# Nanobody swaps against an archaeal PRC-barrel domain-containing protein

Target, a PRC-barrel domain-containing protein from Archaea: MSGKEAIPRSKLIGMQVYNPDGTYVGKIEDLAFIPGEKEILVKVRDRYGRSTDVEWDNLGGVGDIVILKEKVEVKPPPEKEKVICPTCGKPATYIQQYKRWYCYNCKKYL

Starting nanobody, numbered sequentially along its chain: QVQLVESGGGSVQAGGSLRLSCAASGRTISDYLMAWFRQAPGKERENVAVISDSGRTTYYAESVKGRFTISRDNAKNTVYLQMNSLKPEDTAVYYCAALSLGGYPFLNEYNYDYWGQGTQVTVSS

Folding the sequences together gives this model.
């Protein structure tokens, strides 16, 4: 792709969104506007089913995945305190050696 | 099973260019994020570049931005790394790797499902 092309809203929906450090945020589920505001908000659904608003200007690389310019943290809900796998939804295990959560079902670090 | 075989490594003077290739066999890589990693002597293996399954989105480590270009040809089942303006700091073994799509951190080397054996790149001053 040598030039920039407009991306239809329908192609944005479902795109995986990643942070600049390569960690996963979630999938784009919608675009939204605040009445009286100029900016477009991108609604991103995380692995816990929560929707986080990401400013349009925070979208860095957009193609078949999105890479954000600035990190958005995805923490477990306060009541759960468990990290879950974004693919299978099962609770992950913290691996001290690598200081990362691991999903034994998917055999992946989170 | 996917096998990944790197080629195109070698020795080059600083400022020179090399083009690495990663030929995949056994299965198409069209459903994988593909990456190049490198490991210099005495250092941990680090990500160099990542390319999305369709090739439309790329990521580069800060140290190589503007000098390296990752690309892929899904019809040939091959990934490339064009390395320009090479520096002695780029001396390393370069590895091609494949990551299944699933919302996994793509900078974590331990998430990659398949790895090549690596190709040596040496940049002399």
């Amino acid at each position: 792709m040598s030039g920039k092309e407009a991306i239809p809203r329908s192609k944005l929906i479902g795109m995986q969104v990643y942070n600049p450090d390569g960690t996963y945020v979630g999938k784009i589920e919608d675009l939204a506007f605040i009445p009286g505001e100029k900016e477009i908000l991108v609604k991103v659904r995380d692995r816990y089913g929560r929707s986080t608003d990401v400013e349009w200007d925070n979208l860095g690389g957009v193609g078949d995945i999105v890479i954000l310019k600035e990190k958005v943290e995805v923490k477990p809900p306060p009541e759960k305190e468990k990290v879950i796998c974004p693919t299978c939804g099962k609770p992950a295990t913290y691996i001290q050696q690598y200081k990362r959560w691991y999903c034994y079902n998917c055999k992946k670090y989170l | 099973q996917v096998q990944l075989v790197e080629s195109g490594g070698g020795s080059v003077q600083a400022g020179g260019s090399l083009r690495l290739s990663c030929a995949a066999s056994g299965r198409t890589i069209s459903d994988y994020l593909m990456a190049w990693f490198r490991q210099a002597p005495g250092k941990e293996r680090e990500n160099v570049a990542v390319i999305s399954d369709s090739g439309r989105t790329t990521y580069y480590a800060e140290s190589v931005k503007g000098r390296f270009t990752i690309s892929r040809d899904n019809a040939k089942n091959t990934v490339y790394l064009q390395m320009n303006s090479l520096k002695p700091e780029d001396t390393a073994v370069y590895y091609c790797a494949a990551l299944s799509l699933g919302g996994y951190p793509f900078l974590n080397e331990y998430n990659y499902d398949y790895w090549g054996q690596g190709t040596q790149v040496t940049v002399s001053s």

All structures and outcomes here are computed predictions, not laboratory measurements.

## Ser54Gly/Thr57Asn

Problem: In binder CDR2, Ser54 and Thr57 hydrogen-bond to target Asp64. Thr57 also bonds to the target's 63–65 backbone and rests against Ile65 and Ile67. What is the predicted net effect of Ser54Gly/Thr57Asn on binding?

Solution: A net gain, so this mutant replaces the starting design as the reference. Asn57 bonds to the backbone of target Gly61, Asp64 and Ile65. Gly54 keeps a backbone bond to target Asp64, and binder Gly55 and Arg56 add their own. The loop may cradle that aspartate better, though neither swap can be credited alone.

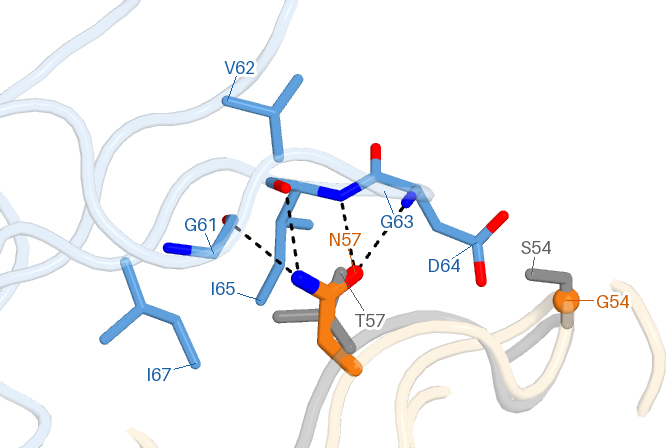
Ser54Gly/Thr57Asn beside target Gly61 to Ile65 and Ile67, with old side chains gray, new ones orange and target residues blue. Here and below, any dashes link polar atoms that lie close in one sampled model; the text goes by what most predictions agree on, which may be fewer bonds.

## Leu99Phe/Ser100Thr

Problem: Leu99 and Ser100, in binder CDR3, only graze target Lys108. Is Leu99Phe/Ser100Thr predicted to reduce the binder's hold?

Solution: Yes, greatly, and the reference stands. Phe99 brushes target Tyr18, Thr100 makes no lasting contact, and binder Gly103 gains a backbone bond to target Gln16. These small changes do not explain the loss.

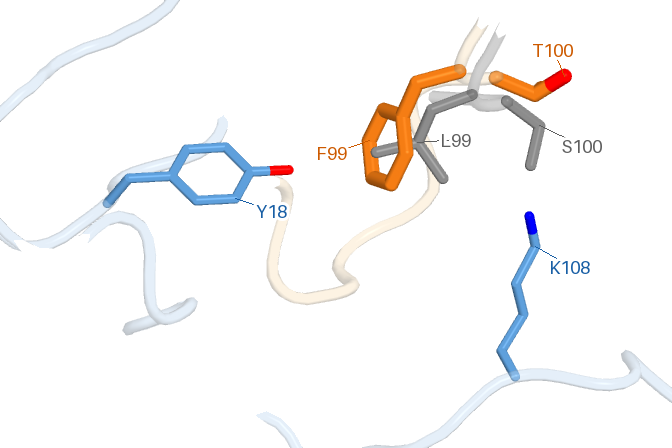
Leu99Phe/Ser100Thr with target Tyr18 and Lys108.

## Asn57Thr/Gly102Pro

Problem: Binder Asn57 bonds to the backbone of target Gly61, Asp64 and Ile65, while Gly102 in CDR3 bonds through its backbone to target Arg47. Is the Asn57Thr/Gly102Pro mutant expected to bind worse?

Solution: Yes, far worse, so it is dropped. Thr57 misses target Gly61, Pro102 lies against target Thr87, and the backbone bonds from binder positions 102 and 103 to target Arg47 vanish. Proline may restrict a turn that needs glycine's freedom, but the reversion at 57 could also contribute.

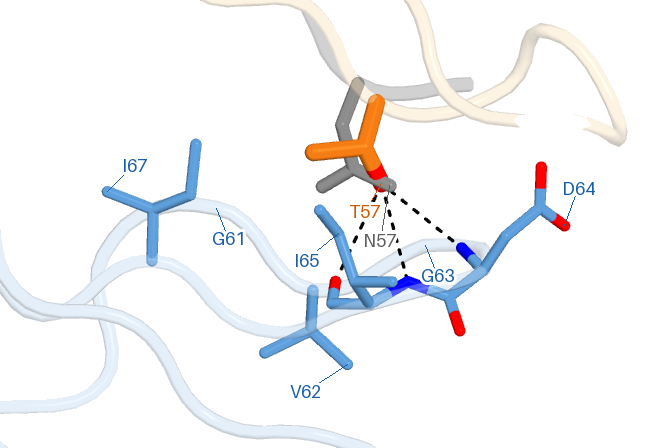
Asn57Thr beside target Gly61 to Ile65 and Ile67.

## Gly103Val/Leu107Ile

Problem: In binder CDR3, Gly103 makes a backbone bond to target Arg47, and Leu107 covers target Asp21 and Gly22. Does Gly103Val/Leu107Ile improve or spoil predicted binding?

Solution: It spoils it badly and is not kept. Val103 meets target Tyr24 instead of Arg47, and Ile107 retains only target Gly22. Both new residues branch next to the backbone, which may constrain the loop despite binder Tyr104's new contacts with target Tyr18 and Thr87.

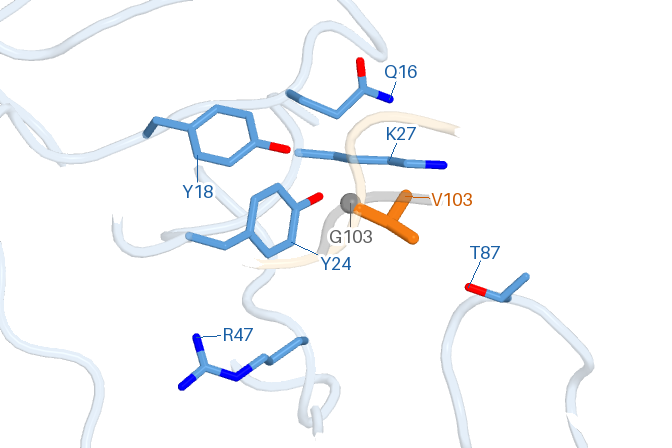
Gly103Val among target Gln16, Tyr18, Tyr24, Arg47 and Thr87.

## Tyr104Asp/Pro105Tyr

Problem: Binder Tyr104 lies against target Arg47 and Lys108 and bonds to Thr87, while its CDR3 neighbor Pro105 touches target Leu110. Does Tyr104Asp/Pro105Tyr make a better predicted binder?

Solution: No, a much worse one, leaving the reference unchanged. Asp104 forms a salt bridge with target Arg47, and Tyr105 meets target Gly22 and Thr23, but binder Leu107 and Tyr110 lose their packing. An exposed charge pair probably cannot repay that lost surface.

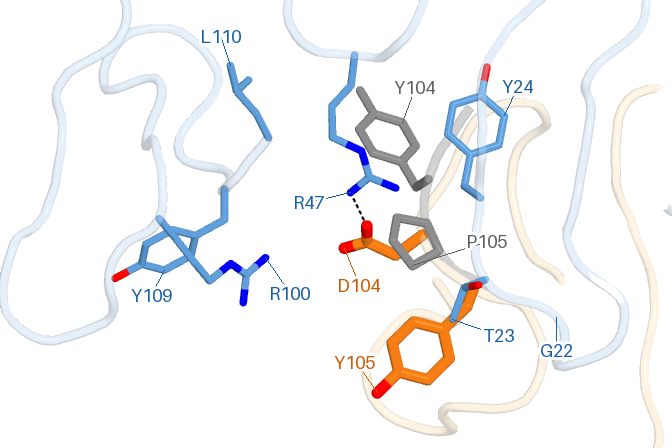
Tyr104Asp/Pro105Tyr near target Gly22, Thr23, Arg47 and Leu110.

## Pro105Ser/Asn111Tyr

Problem: Binder Pro105 touches target Leu110. Further along CDR3, Asn111 rests on target Lys108, bonding to it and to the Tyr109 backbone. What net change in binding is predicted for Pro105Ser/Asn111Tyr?

Solution: A net gain, and this mutant becomes the reference. Ser105 bonds to the target's Gly22 backbone, while Tyr111 reaches target Arg100 and keeps the backbone bond to Lys108. Binder Gly103 trades target Arg47 for Tyr18, and binder Tyr104 gives up target Thr87 and Lys108 but pairs backbones with Tyr24. Binder Leu33 now meets target Ile65. Removing proline may let the loop reseat while tyrosine's length adds an anchor, though their shares cannot be separated.

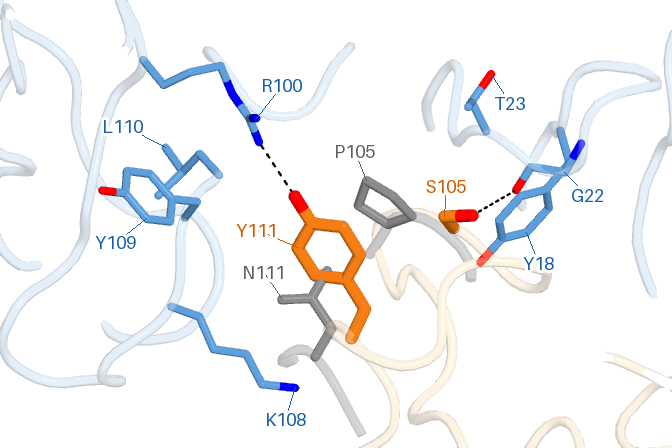
Pro105Ser/Asn111Tyr with target Gly22, Arg100, Lys108 and Leu110.

## Leu101Asn/Tyr111Leu

Problem: In binder CDR3, Leu101 skims target Gln16, and Tyr111 bonds to target Arg100 and Lys108. Is Leu101Asn/Tyr111Leu expected to weaken the hold?

Solution: Yes, sharply, so the reference stays. Asn101 remains marginal, Leu111 makes no consistent contact, and binder Gly103 loses its bond to target Tyr18. Leucine cannot hydrogen-bond to arginine through its side chain, a likely part of the cost.

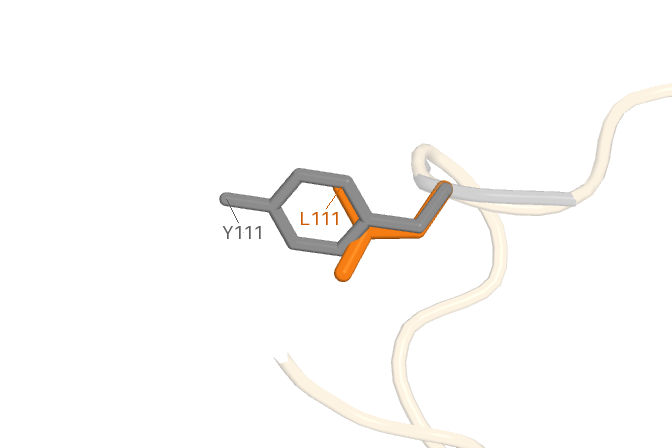
Tyr111Leu, with the old binder overlaid on the new pose and no target residue near enough to draw.

## Gly102Thr/Ser105Asp

Problem: Binder Gly102 lightly contacts target Gln16, Tyr18 and Tyr24, and Ser105 bonds to the target's Gly22 backbone. Is the Gly102Thr/Ser105Asp mutant predicted to bind worse?

Solution: Yes, much worse, and it is set aside. Thr102 stays peripheral, while Asp105 touches target Thr23 and bonds to the Tyr24 backbone, which binder Tyr104 releases. Aspartate may compete with its neighbor, and losing glycine may strain the turn.

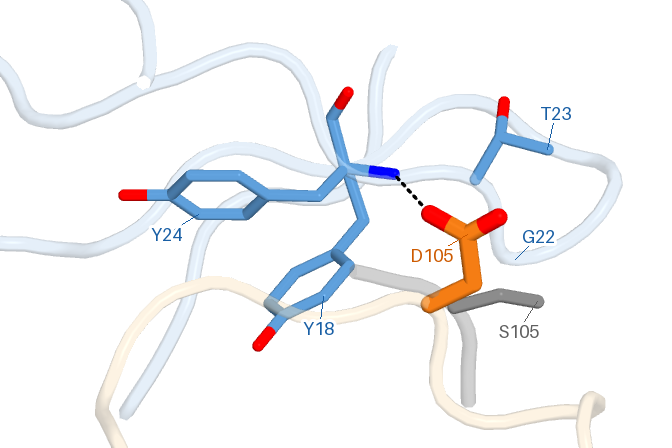
Ser105Asp beside target Tyr18, Gly22, Thr23 and Tyr24.

## Leu33Ile/Phe106Met

Problem: Leu33 in binder CDR1 touches target Ile65. Phe106 in CDR3 nestles against target Tyr18, Gly22 and Ile67, pairing backbones with Gly22. Does Leu33Ile/Phe106Met help or harm modelled binding?

Solution: It harms it greatly and is discarded. Ile33 switches to target Tyr18. Met106 keeps phenylalanine's partners, yet binder Ser105 and Tyr110 lose contacts. A flexible chain may brace this hydrophobic patch less well than a flat ring, though Ile33 could share the blame.

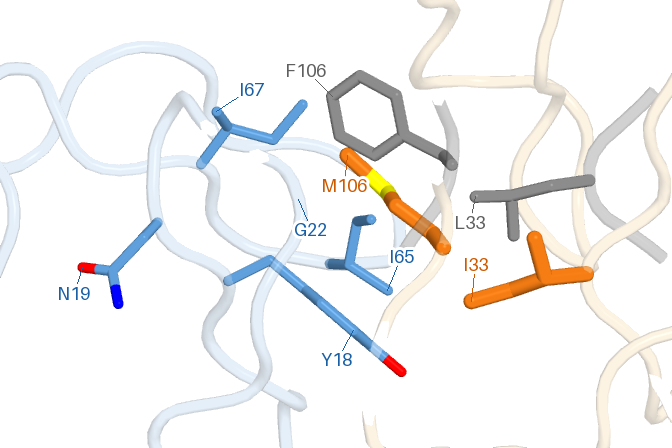
Leu33Ile/Phe106Met with target Tyr18, Gly22, Ile65 and Ile67.

## Tyr104Asn/Phe106Pro

Problem: Binder Tyr104 pairs backbones with target Tyr24 and lies among Tyr24, Arg47, Tyr109 and Leu110. Binder Phe106 covers target Tyr18, Gly22 and Ile67. Does Tyr104Asn/Phe106Pro give a better predicted binder?

Solution: No, a far worse one, and the reference holds. The mutant cannot be placed reliably, so its contacts are unknown. Removing both rings probably strips the interface's core, and proline has no backbone NH to offer target Gly22.

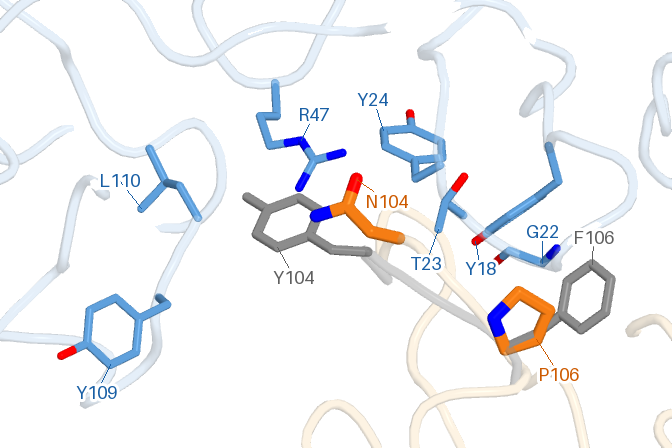
Tyr104Asn/Phe106Pro overlaid on the reference pose, near target Tyr18, Gly22, Tyr24 and Arg47.

## Arg56Trp/Leu107Val

Problem: Arg56 in binder CDR2 lies along target Gly63 and Asp64, making a backbone bond and a salt bridge to Asp64. Binder Leu107 covers target Asp21 and Gly22. What is the computed net effect of Arg56Trp/Leu107Val on binding?

Solution: A net loss, so neither swap is kept. Trp56 preserves the packing and backbone bond but not the salt bridge, and the shorter Val107 misses target Asp21. The surviving contacts may explain why the decline is moderate.

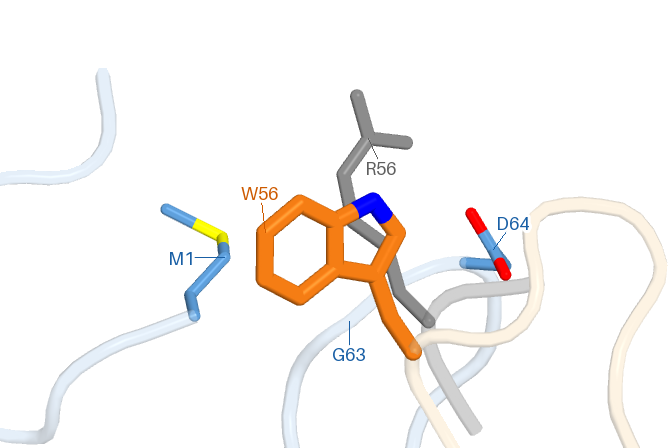
Arg56Trp with target Met1, Gly63 and Asp64.

## Leu101Ile/Ser105Tyr

Problem: Binder Leu101 only brushes target Gln16, while Ser105 bonds to the target's Gly22 backbone. Does Leu101Ile/Ser105Tyr loosen the predicted hold?

Solution: Yes, severely, and the reference remains. Ile101 sits more firmly on target Gln16, but Tyr105 replaces the hydrogen bond with packing against target Gly22 and Thr23. Binder Asp113 also loses its salt bridge to target Lys108. A bulky ring may fit poorly so near the target's backbone.

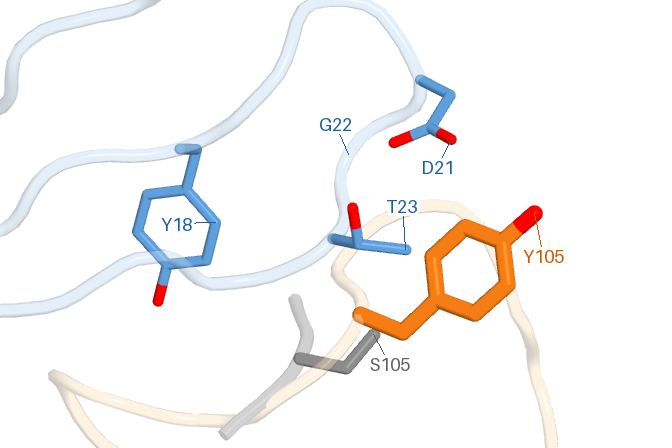
Ser105Tyr beside target Tyr18, Asp21, Gly22 and Thr23.

## Phe106Asn/Tyr112Trp

Problem: Binder Phe106 fills the patch formed by target Tyr18, Gly22 and Ile67, whereas Tyr112, also in CDR3, has no regular target partner. Is the Phe106Asn/Tyr112Trp mutant expected to bind worse?

Solution: Yes, far worse, and it is rejected. No dependable binding arrangement emerges. A small polar amide probably suits that hydrophobic patch poorly, although Trp112 might also disturb the loop.

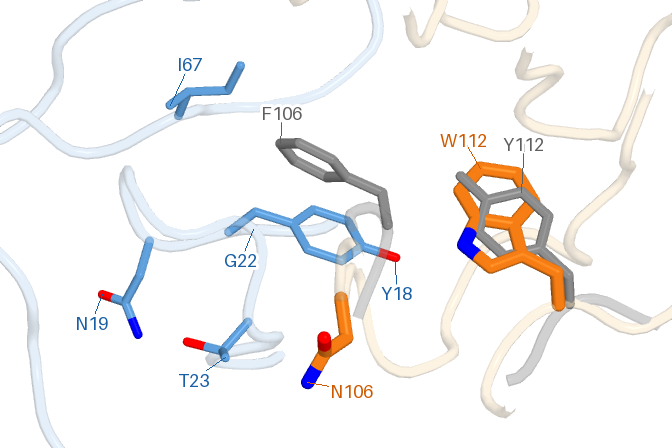
Phe106Asn/Tyr112Trp overlaid on the reference pose, with target Tyr18, Gly22 and Ile67.

## Tyr104Asn/Phe106Ile

Problem: Binder Tyr104 touches target Tyr24, Arg47, Tyr109 and Leu110, and Phe106 touches target Tyr18, Gly22 and Ile67. Does Tyr104Asn/Phe106Ile improve or spoil predicted binding?

Solution: It spoils it greatly and is not carried forward. Both positions keep their backbone pairing, and Asn104 bonds to target Arg47, but the tyrosine's packing is gone and Ile106 misses target Ile67. Backbone bonds seem insufficient without the rings. Unlike Tyr104Asn/Phe106Pro, this mutant can be placed, suggesting that proline is the more disruptive residue at 106.

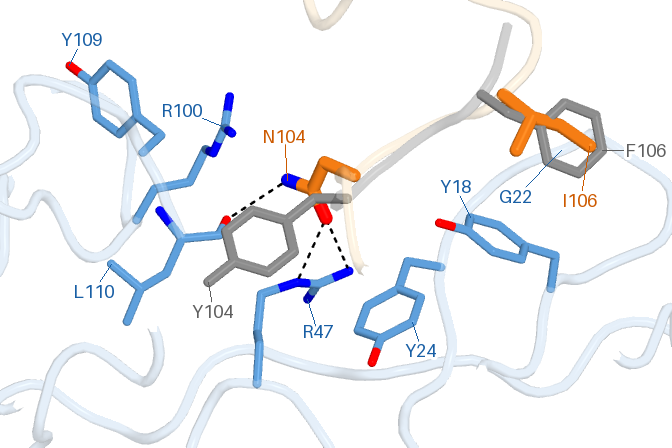
Tyr104Asn/Phe106Ile among target Tyr18, Gly22, Tyr24, Arg47 and Tyr109.

## Leu33Phe/Tyr59Arg

Problem: Binder Leu33 rests against target Ile65, and Tyr59 in CDR2 grazes target Pro20. Does Leu33Phe/Tyr59Arg make a better binder in the prediction?

Solution: No, a much worse one, so the reference stays. Phe33 contacts target Tyr18 and Ile65, and Arg59 remains marginal. The binder shifts, and its Tyr104 loses target Tyr24 and Leu110. The larger ring may wedge CDR3 out of place.

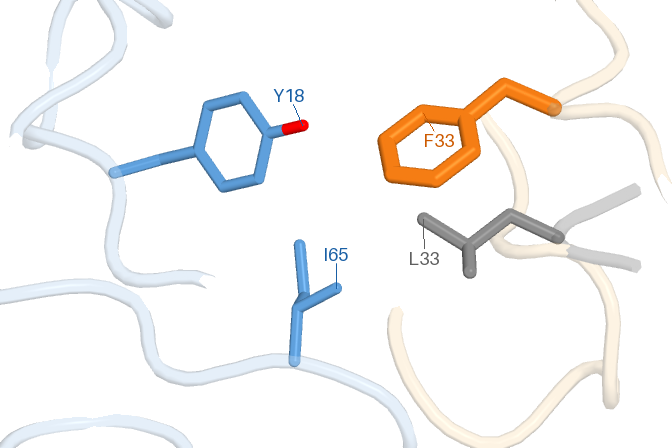
Leu33Phe with target Tyr18 and Ile65.

## Ser105Thr/Tyr111Lys

Problem: Binder Ser105 bonds to the target's Gly22 backbone, and Tyr111 bonds to target Arg100 and Lys108. What net effect on binding is expected from Ser105Thr/Tyr111Lys?

Solution: A large net loss, and the mutant is dropped. Thr105 keeps serine's bond and adds contact with target Thr23. Lys111 loses the tyrosine's bonds and puts a positive charge near target Arg100. Repulsion is a plausible cause, though threonine's extra bulk is not cleared.

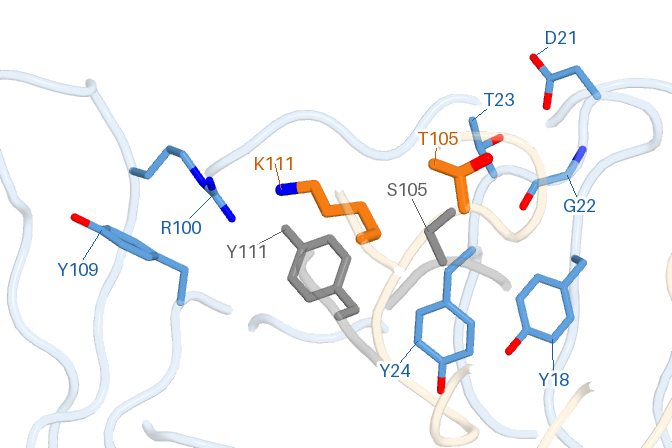
Ser105Thr/Tyr111Lys near target Gly22, Thr23, Arg100 and Tyr109.

## Tyr110Ile/Tyr112Trp

Problem: In binder CDR3, Tyr110 leans on target Tyr109 and bonds to its backbone, while Tyr112 makes no lasting target contact. Is Tyr110Ile/Tyr112Trp predicted to reduce the hold?

Solution: Yes, greatly, leaving the reference in place. Ile110 abandons target Tyr109 for the target's own Tyr104, and Trp112 merely skims target Lys107. Isoleucine lacks both ring and hydroxyl, which probably costs the loop an anchor.

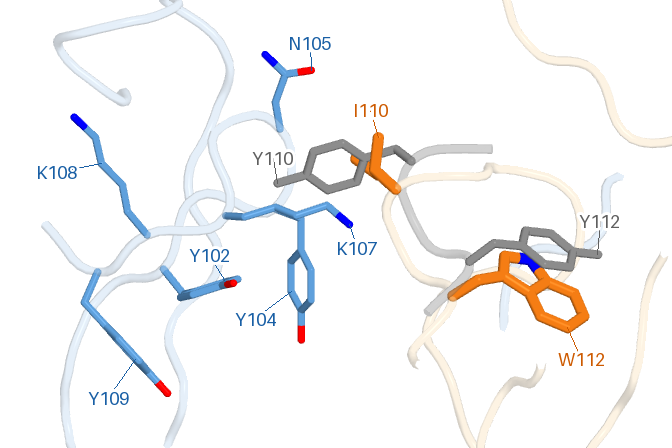
Tyr110Ile/Tyr112Trp with target Tyr104, Lys107, Lys108 and Tyr109.

## Asp53Phe/Tyr110Trp

Problem: Asp53 in binder CDR2 sits near the similarly charged target Asp64, and binder Tyr110 grips target Tyr109. Is the Asp53Phe/Tyr110Trp mutant predicted to bind worse?

Solution: Yes, far worse, and it is not kept. Phe53 removes the charge conflict and lies against target Asp64, but Trp110 finds no stable partner, and binder Leu33, Tyr104 and Ser105 lose contacts. Position 110 seems to need tyrosine's particular shape, and any benefit at 53 cannot be judged.

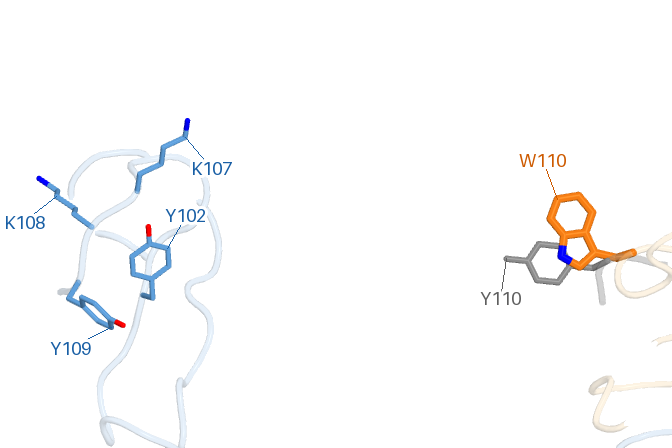
Tyr110Trp with target Tyr102, Lys107, Lys108 and Tyr109.

## Arg56Gln/Asp113Thr

Problem: Binder Arg56 forms a salt bridge with target Asp64, and Asp113 in CDR3 forms one with target Lys108. Does Arg56Gln/Asp113Thr strengthen or weaken modelled binding?

Solution: It weakens it greatly, so the reference stands. Gln56 keeps its packing and backbone bond, and Thr113 makes a backbone bond to target Lys107, but both salt bridges disappear. The binder moves and CDR3 loses further contacts, suggesting that the charge pairs help position it.

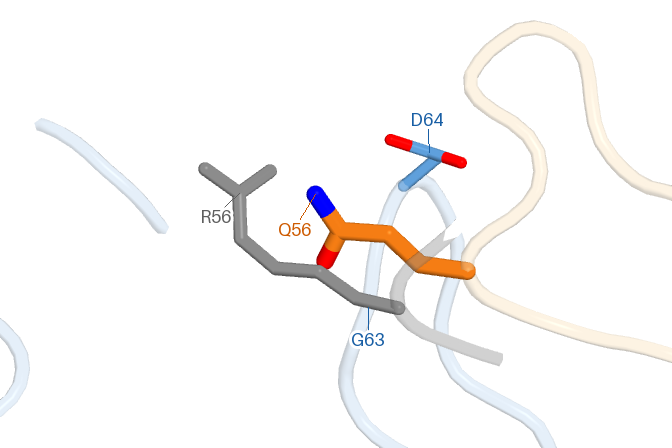
Arg56Gln beside target Gly63 and Asp64.

## The overall best design

The best design carries Ser54Gly/Thr57Asn/Pro105Ser/Asn111Tyr. It is predicted to bind far better than the starting nanobody, with a confidently modelled interface.

Final sequence: QVQLVESGGGSVQAGGSLRLSCAASGRTISDYLMAWFRQAPGKERENVAVISDGGRNTYYAESVKGRFTISRDNAKNTVYLQMNSLKPEDTAVYYCAALSLGGYSFLNEYYYDYWGQGTQVTVSS

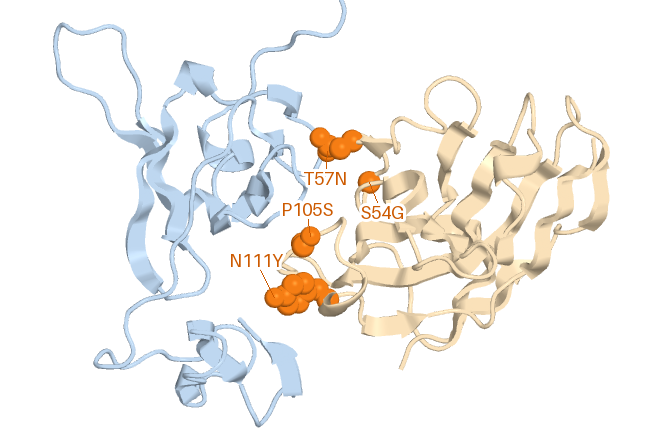
The final complex, with the target pale blue, the binder pale orange and side chains that differ from the start as orange spheres.

## What this target wants from a binder

Because the swaps come in pairs, preferences at single positions are inferences. In CDR2, the predictions favor a loop that wraps target Asp64 in backbone hydrogen bonds, with glycine at binder position 54, a positive arginine at 56 and asparagine at 57 reaching the target's backbone. Binder Leu33 suits neighboring target Ile65.

In CDR3, they favor glycines at 102 and 103, followed by aromatic Tyr104 and Phe106, which pair backbones with target Tyr24 and Gly22 and cover the surrounding surface. A small hydroxyl side chain suits 105, and leucine at 107 spans target Asp21 and Gly22. Binder Tyr110, Tyr111 and Asp113 engage target Tyr109, Arg100 and Lys108, respectively.

The predictions disfavor replacing those glycines, giving up the rings at 104 and 106, adding bulk at 33 or 105, exchanging tyrosine at 110, placing positive charge near target Arg100, and neutralizing the salt bridges.